# Mutating a minibinder against a putative XRE-family transcriptional regulator from Ancylobacter

Target sequence: MPIPGFLCQAARTLLNVSQAWLWHQAAVSKKTINDFENGFLEPSDEIIGRIRRALEAGGAQFVFGEDVLGVVVYRSNEEESLSSRSAKRRTR

Starting binder, the first parent: MSEIEKIFEDLVKKGVIEVESEDPKKLLKFIKEILSNTKGVSAEVEIEFKPKDGKMAILKIKATKEIPDLKKEDAEKILKFLKEFLQ

Predicted starting complex, target first:
């Protein structure tokens, strides 16, 4: 299910991650991500799908209603950012 | 009751902030300010996008505290950011 670019930007903000982080996670260039978020470009559904999956893996939950589109992120006590969780996983 | 007082009352009594904006950059800045300045506060943050009235939808943020007692320090920061957001 494709998300609009503004919802991509909102999810990144809630996750506190950069476009560069999303570039690495989704294998989509920063230029494409930036143009998508600002409404200058609608990438293919496949590219949007990669972006959505990366954001979901980072903790975003997208909601699709008849009159509303949304994104939810839960932040637990003591957590600062998604990058801290990623680093912890890597040191397993 | 002013909009600010109603929103702040919901925060103090329910641990919930709900705001709406037609300006996405302003809303995202407000969210960043809240999240960056409330370390140690658990939150569920939700943005809803309602496509109406032209270019932008109304966005709702719902941030809740896991513990029902909100610290005075956190409440004062939130009130400051809320005043700036609604200006």
């Amino acid at each position: 299910m494709p998300i609009p670019g503004f919802l991509c930007q909102a999810a990144r903000t809630l996750l506190n991650v950069s476009q560069a982080w999303l570039w690495h996670q989704a294998a989509v260039s920063k230029k494409t991500i930036n143009d998508f978020e600002n409404g200058f470009l609608e990438p293919s559904d496949e590219i949007i799908g990669r972006i959505r999956r990366a954001l979901e893996a980072g903790g975003a939950q997208f909601v699709f209603g008849e009159d509303v589109l949304g994104v939810v992120v839960y932040r637990s006590n003591e957590e600062e950012s998604l990058s801290s969780r990623s680093a912890k996983r890597r040191t397993r | 009751m002013s909009e600010i007082e109603k929103i702040f009352e919901d925060l103090v009594k329910k641990g919930v902030i709900e705001v709406e904006s037609e300006d996405p950059k302003k809303l995202l800045k407000f969210i960043k300010e809240i999240l960056s300045n409330t370390k140690g506060v658990s939150a569920e943050v939700e943005i809803e996008f309602k496509p109406k009235d032209g270019k932008m939808a109304i966005l709702k943020i719902k941030a809740t505290k896991e513990i029902p007692d909100l610290k005075k320090e956190d409440a004062e920061k939130i009130l400051k950011f809320l005043k700036e957001f609604l200006q």

All structures and outcomes here are computed predictions, and none has been tested by experiment.

## Variant 1

Problem: Binder E44 lies against target V72 and Y74, V45 touches target L14 and pairs its backbone with V73, and L59 meets target F6. What does E44V + V45Y + L59W do?

Solution: Predicted affinity decreases, so the parent stays. No reliable bound arrangement emerges. The two large rings may crowd the interface, although their effects cannot be separated from the loss of the glutamate.

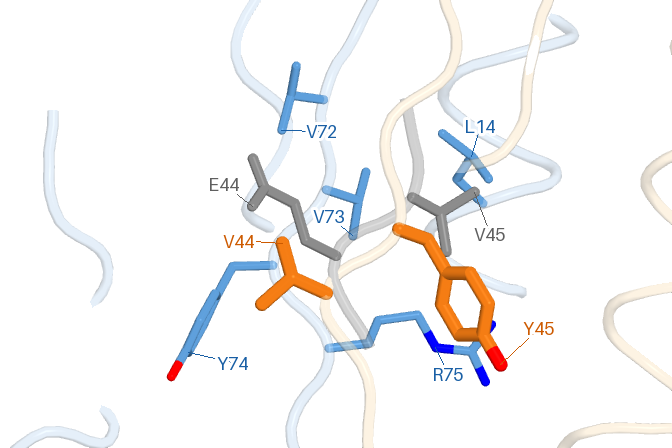
Binder V45Y and E44V near target L14, V72 and Y74, with old side chains gray, new ones orange and target residues blue. Here and below, any dashes link polar atoms that lie close in one sampled model; a bond that most other predictions lack is treated as absent in the text.

## Variant 2

Problem: Binder L28 rests on target F6, Q9, A10 and T13, I31 on target L14, and L59 on target F6. How does L28V + I31N + L59M fare?

Solution: The combination is expected to hurt and is dropped. Its placement on the target is uncertain. A shorter residue at 28 and a polar one at 31 plausibly weaken the binder helix's hydrophobic face.

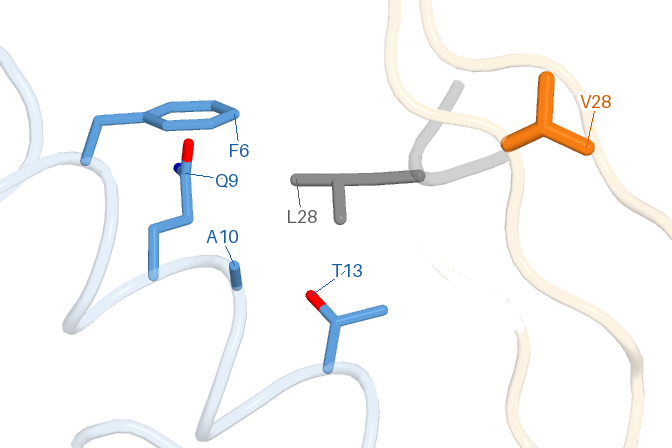
Binder L28V, overlaid on the parent's pose, with target F6, Q9, A10 and T13.

## Variant 3

Problem: Binder S42 hydrogen-bonds to the backbone of target N77, while I47 touches target A10 and L14 and pairs with V71. What follows from S42D + I47A?

Solution: Predicted binding is essentially unchanged, and the parent is kept. Both positions retain their hydrogen bonds, but A47 loses the side-chain packing. Binder I31 replaces L28 against target T13, and binder V45 reaches target R75. These adjustments, or the aspartate, may offset the loss.

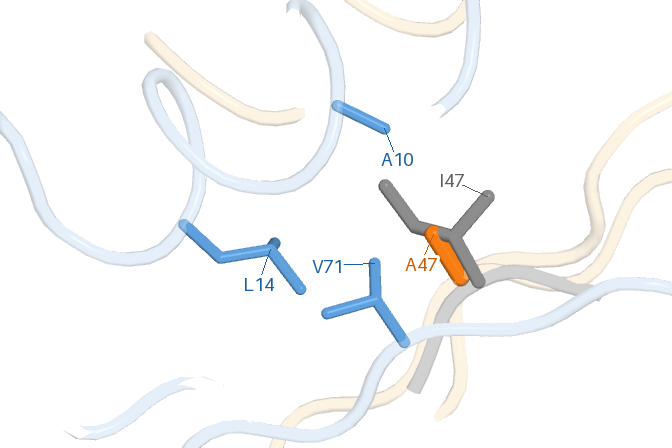
Binder I47A beside target A10, L14 and V71.

## Variant 4

Problem: Binder I31 contacts target L14, A43 pairs its backbone with target R75, and E46 lies on target V72. What is the effect of I31M + A43Q + E46I?

Solution: Predicted binding is reduced, and the parent stands. The modelled complex is too uncertain to show why. Glutamine could in principle keep alanine's backbone bond, so side-chain fit at any of the three positions may be responsible.

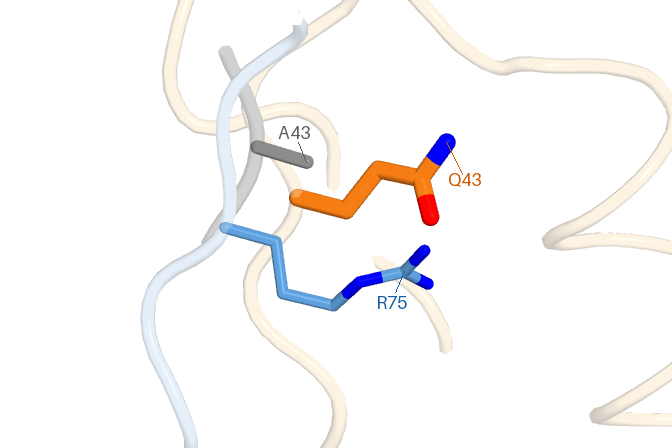
Binder A43Q next to target R75.

## Variant 5

Problem: Binder L59, on the third strand, touches target F6, whereas the binder's loop residue E66 has no steady partner on the target. How does L59M + E66F compare with the parent?

Solution: Predicted affinity stays about level, and neither mutation is kept. Neither new side chain holds a target contact, and binder K32 leaves target T13. The contact from position 59 therefore seems dispensable.

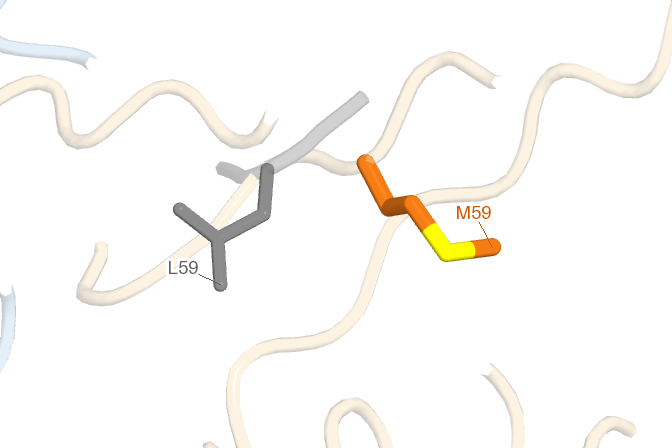
Binder L59M, with the parent overlaid on the variant's pose and no target residue near enough to draw.

## Variant 6

Problem: Binder L35 leans on target R75 and hydrogen-bonds to it through its own backbone, while loop residue V41 grazes target R75 and N77. What happens with L35Y + V41A?

Solution: This pair is expected to hurt, so the parent remains. With no dependable model of the complex, one possible reading is that tyrosine is too bulky for the leucine's place on the helix.

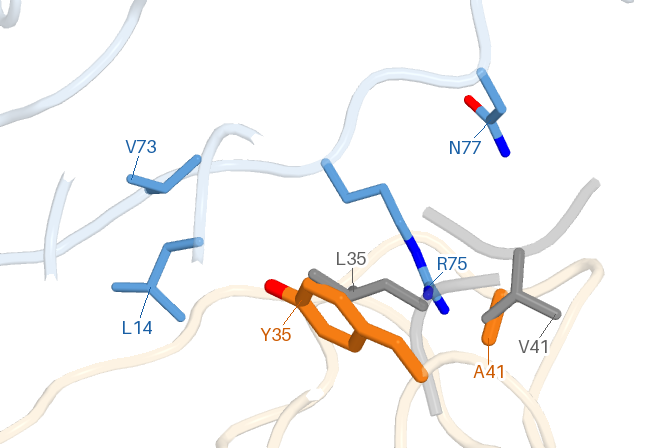
Binder L35Y and V41A with target L14, V73, R75 and N77.

## Variant 7

Problem: Binder K32 sits against target T13, and I47 covers target A10 and L14 while pairing with V71. Where does K32E + I47T lead?

Solution: Predicted affinity decreases, and the variant is set aside. Its contacts cannot be assigned with confidence. Alanine at 47 is tolerated in variant 3, so lost bulk alone is a weak explanation. Threonine's polarity or the charge reversal at 32 may matter more.

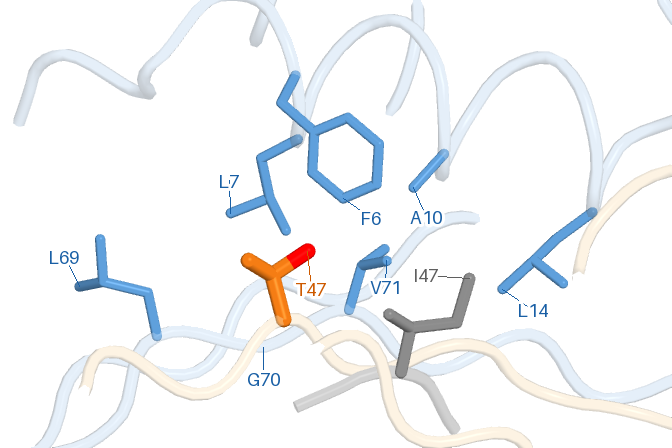
Binder I47T, placed on the parent's pose, among target A10, L14 and V71.

## Variant 8

Problem: On the binder's second strand, V45 touches target L14 and F49 touches target F6 and L69. Their backbones pair with target V73 and L69, respectively. What does V45I + F49D do?

Solution: Predicted binding is reduced, leaving the parent in place. No convincing complex forms in the model. Exchanging an aromatic ring for a charge beside hydrophobic residues is a likely cost, and the larger residue at 45 may add to it.

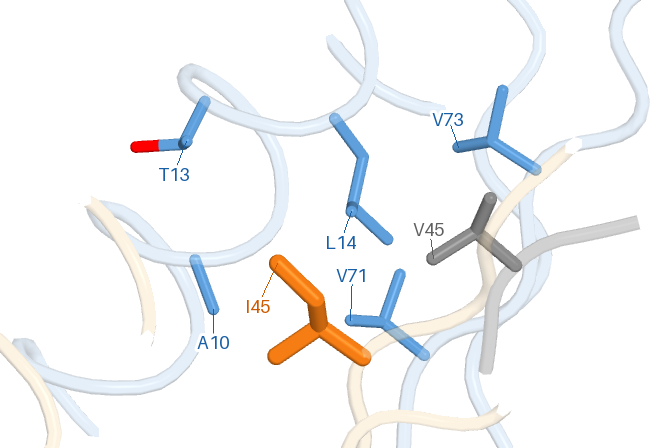
Binder V45I, overlaid on the parent's pose, near target L14, V71 and V73.

## Variant 9

Problem: Binder P24, in the second helix, meets target F6, and V45 rests on target L14 while pairing with V73. How does P24S + V45L fare?

Solution: Predicted affinity decreases sharply, and both mutations are discarded. The binding geometry is unresolved. Leucine is longer than valine and less inclined to form strands, while serine removes proline's rigidity and nonpolar ring. Either change could contribute.

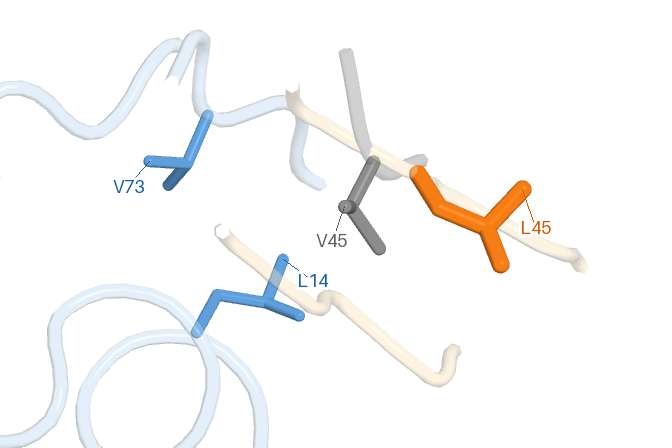
Binder V45L, superimposed on the parent's pose, with target L14 and V73.

## Variant 10

Problem: Binder V41 brushes target R75 and N77, E44 lies on target V72 and Y74, and I47 meets target A10 and L14 and pairs with V71. What comes of V41E + E44Y + I47Y?

Solution: The set is expected to hurt badly and is not retained. The model cannot place it reliably. Tyrosine at 47 may overfill the space against the target helix, though the other mutations could share the blame.

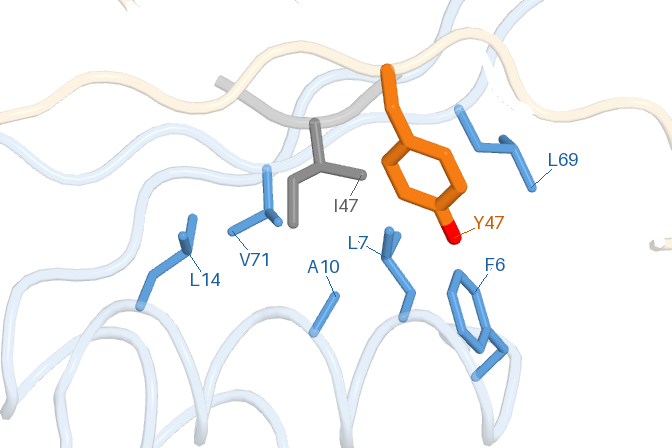
Binder I47Y, placed on the parent's pose, amid target F6, L7, A10, L14 and V71.

## Variant 11

Problem: Binder T38 hydrogen-bonds to target R75 through both backbone and side chain, S42 bonds to the backbone of target N77, and binder E66 has no lasting target contact. What does T38S + S42T + E66I do?

Solution: Predicted binding is reduced, and the parent carries on. The new contacts are uncertain and offer no explanation. Positions 38 and 42 both keep a hydroxyl, so local shape, or the hydrophobic replacement at 66, may be involved.

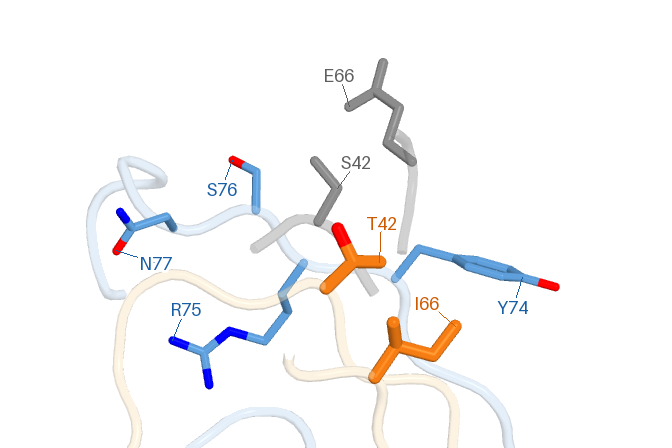
Binder S42T and E66I, shown with target Y74, R75, S76 and N77.

## Variant 12

Problem: Binder G40 sits in a loop just within reach of target N77, and I47 contacts target A10, L14 and V71. What is the effect of G40S + I47A?

Solution: Predicted affinity decreases, so the pair is dropped. No trustworthy complex results. The contrast with variant 3 suggests that the loop needs glycine's flexibility, or that S42D compensates for I47A there.

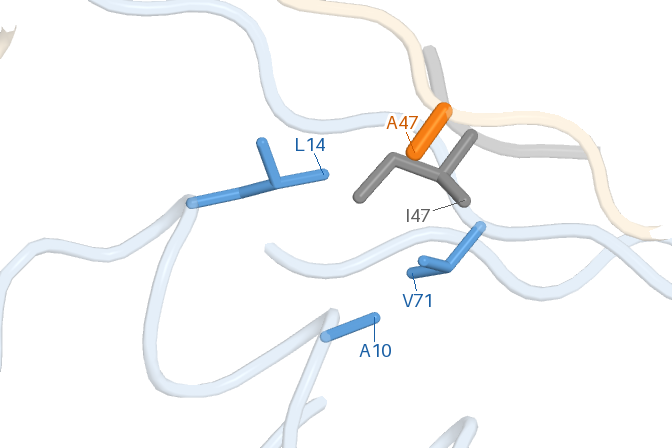
Binder I47A facing target A10, L14 and V71.

## Variant 13

Problem: Binder K32 touches target T13, G40 skims target N77, and V41 skims target R75 and N77. How does K32L + G40Q + V41L compare with the parent?

Solution: Predicted binding is greatly reduced, and the parent stays. The variant finds no well-defined position on the target. As in variant 12, replacing glycine may strain the loop leading into the second strand, but neither variant isolates that change.

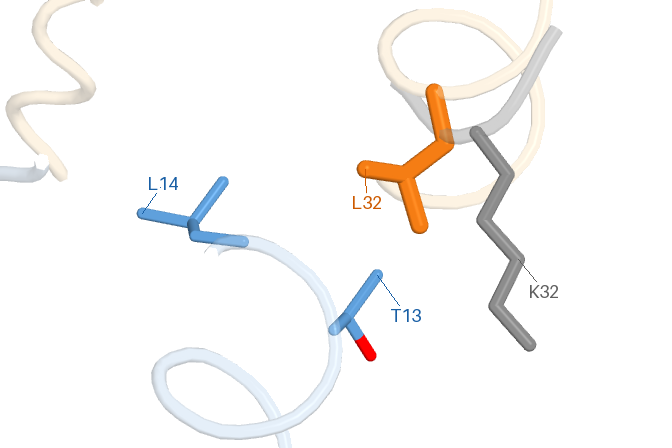
Binder K32L, overlaid on the parent's pose, beside target T13 and L14.

## Variant 14

Problem: Toward opposite ends of the binder's second strand, S42 bonds to the backbone of target N77 and E48 touches target V68. What happens with S42D + E48Y?

Solution: Predicted affinity increases greatly, and this variant becomes the parent. Binder D42 keeps the hydrogen bond and adds contact with target S76, while Y48 spreads across target V63, V68 and G70. Extra packing at both ends may secure the strand. S42D brings no net gain in variant 3, but it is coupled to I47A there, so the credit here cannot be divided.

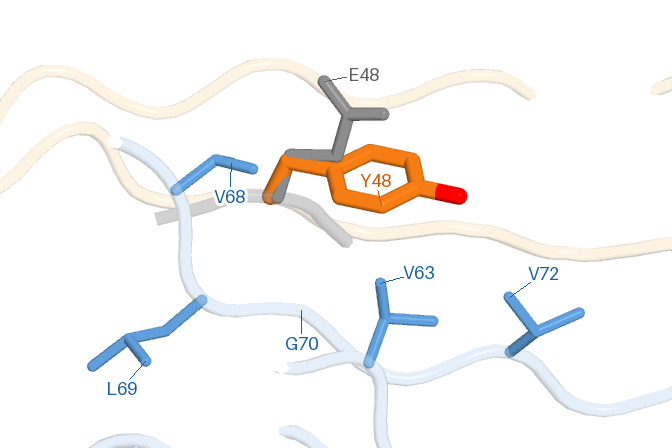
Binder E48Y with target V63, V68 and G70.

## Variant 15

Problem: In this parent, binder I31 touches target T13 and L14, S36 has no steady target contact, and Y48 covers target V63, V68 and G70. What does I31V + S36N + Y48E do?

Solution: Predicted binding is improved, and all three mutations carry forward. Binder V31 keeps only target T13, E48 keeps only target V68, and N36 has no steady partner. Binder I47 and A57, however, gain contact with target F6. The smaller residue at 31 may let the binder settle differently against the target helix. Tyrosine at 48 is evidently not required in this setting.

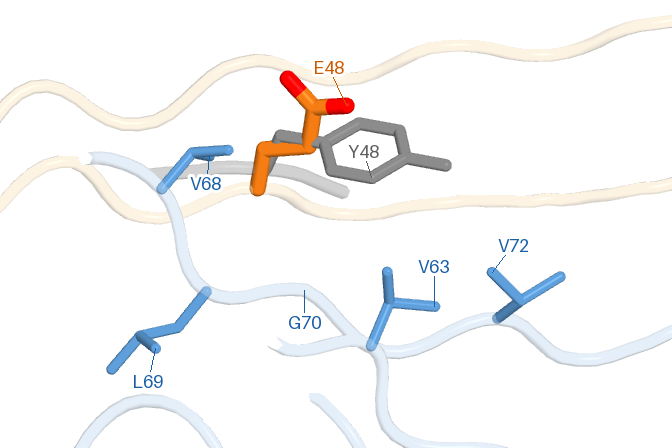
Binder Y48E near target V63, V68 and G70.

## Variant 16

Problem: Along the binder's second helix, P24 meets target F6, K32 meets target T13, and L35 lies on target L14 and R75, with a backbone bond to the latter. How does P24H + K32E + L35K fare?

Solution: These mutations are expected to hurt severely, and none is kept. The bound arrangement is in doubt. Lysine at 35 would bring a positive charge beside the target's leucine and arginine, a plausible penalty. K32E also appears in the unfavorable variant 7 and may contribute.

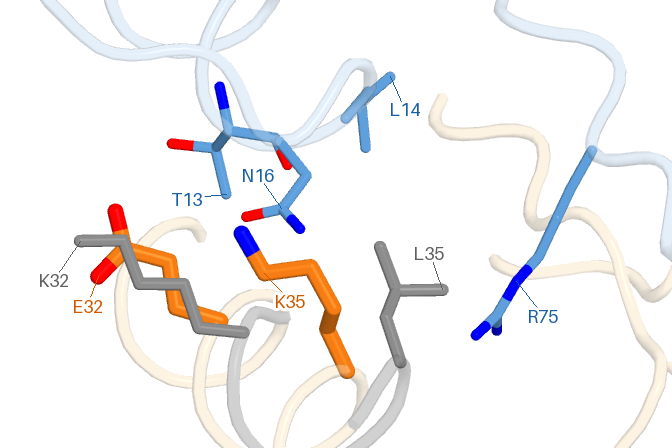
Binder L35K and K32E, placed on the parent's pose, with target T13, L14, N16 and R75.

## Variant 17

Problem: Binder loop residue K39 only grazes target R75 and N77, and E48 rests on target V68. What follows from K39M + E48S?

Solution: The pair is expected to help, and the variant becomes the parent. Binder M39 just brushes target N77, and S48 lightly touches target V68, L69 and G70, so their own contacts do not explain the gain.

Elsewhere, binder N36 gains a hydrogen bond to target N16, L28 reaches target T13, and V45 reaches target R75. Binder P24 and L28 leave target F6, and T38 loses its backbone bond to target R75. The benefit may come from this wider reseating.

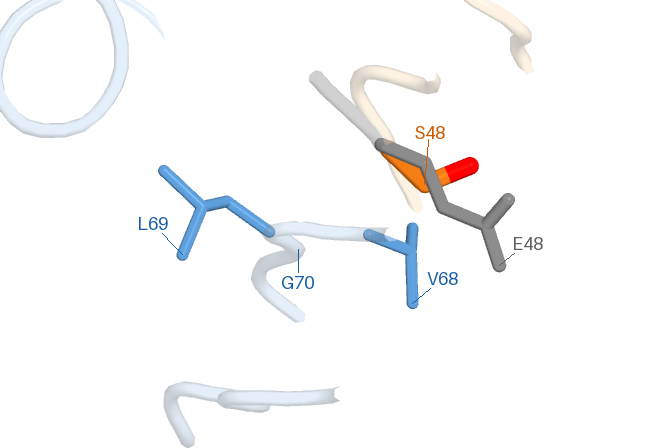
Binder E48S beside target V68, L69 and G70.

## Variant 18

Problem: Binder F49 nestles against target F6, L7 and A10 and pairs with L69. Binder K52 bonds to the backbones of target G65 and E66 and lies along target E66 through L69. What does F49D + K52L do?

Solution: Predicted affinity decreases steeply, so the parent is retained. No credible complex is modelled. Aspartate probably suits the hydrophobic patch poorly, consistent with variant 8, and leucine's side chain cannot replace lysine's hydrogen bonds.

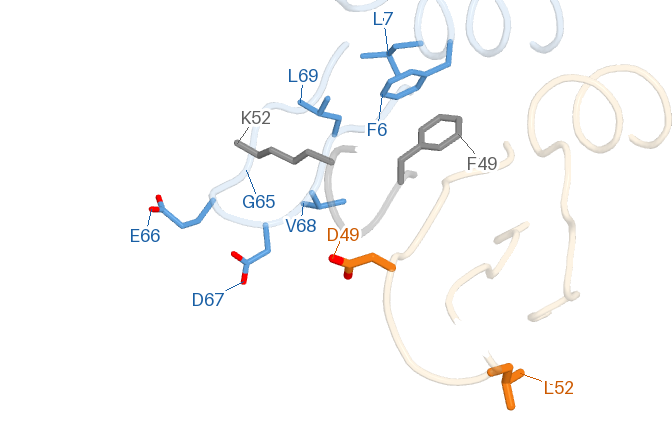
Binder F49D and K52L, overlaid on the parent's pose, with target F6, L7 and G65 through L69.

## What the predictions favor

The best design is variant 17, which differs from the start by I31V + S36N + K39M + S42D + E48S. Its predicted binding is greatly improved, and its interface is modelled with confidence.

Final sequence: MSEIEKIFEDLVKKGVIEVESEDPKKLLKFVKEILNNTMGVDAEVEISFKPKDGKMAILKIKATKEIPDLKKEDAEKILKFLKEFLQ

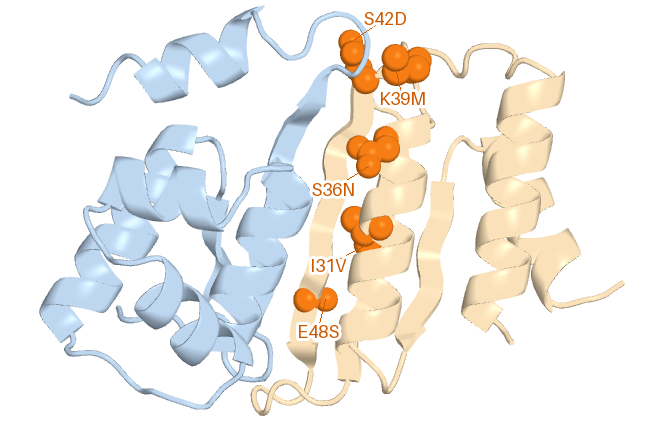
The final complex, with the target pale blue, the binder pale orange and side chains that differ from the start as orange spheres.

The predictions favor a binder strand that pairs with the target's strand, joining the backbones of binder A43, V45, I47 and F49 to target R75, V73, V71 and L69. Valine at 45, isoleucine at 47 and phenylalanine at 49 together cover target F6, L7, A10 and L14 with nonpolar surface. Position 48, on the strand's other face, appears permissive, since tyrosine, glutamate and serine each occur in an improved variant.

Alongside the strand, the favored helix presents aliphatic L28, V31 and L35 to the patch around target A10, T13 and L14. Polar residues line the edges: binder K25 bonds to target Q9 and N38, N36 bonds to target N16, D42 touches target S76, and K52 holds the target loop at G65 and E66.

The predictions disfavor variants with a residue larger than valine at binder position 45, threonine or tyrosine at 47, aspartate at 49, tyrosine or lysine at 35, or a replacement for P24, K32, G40 or V41. Each of these is tested only alongside other mutations, so the individual cautions are inferences. The modelled preference is for an intact strand pairing, snug hydrophobic side chains in the center, and charges kept to the rim.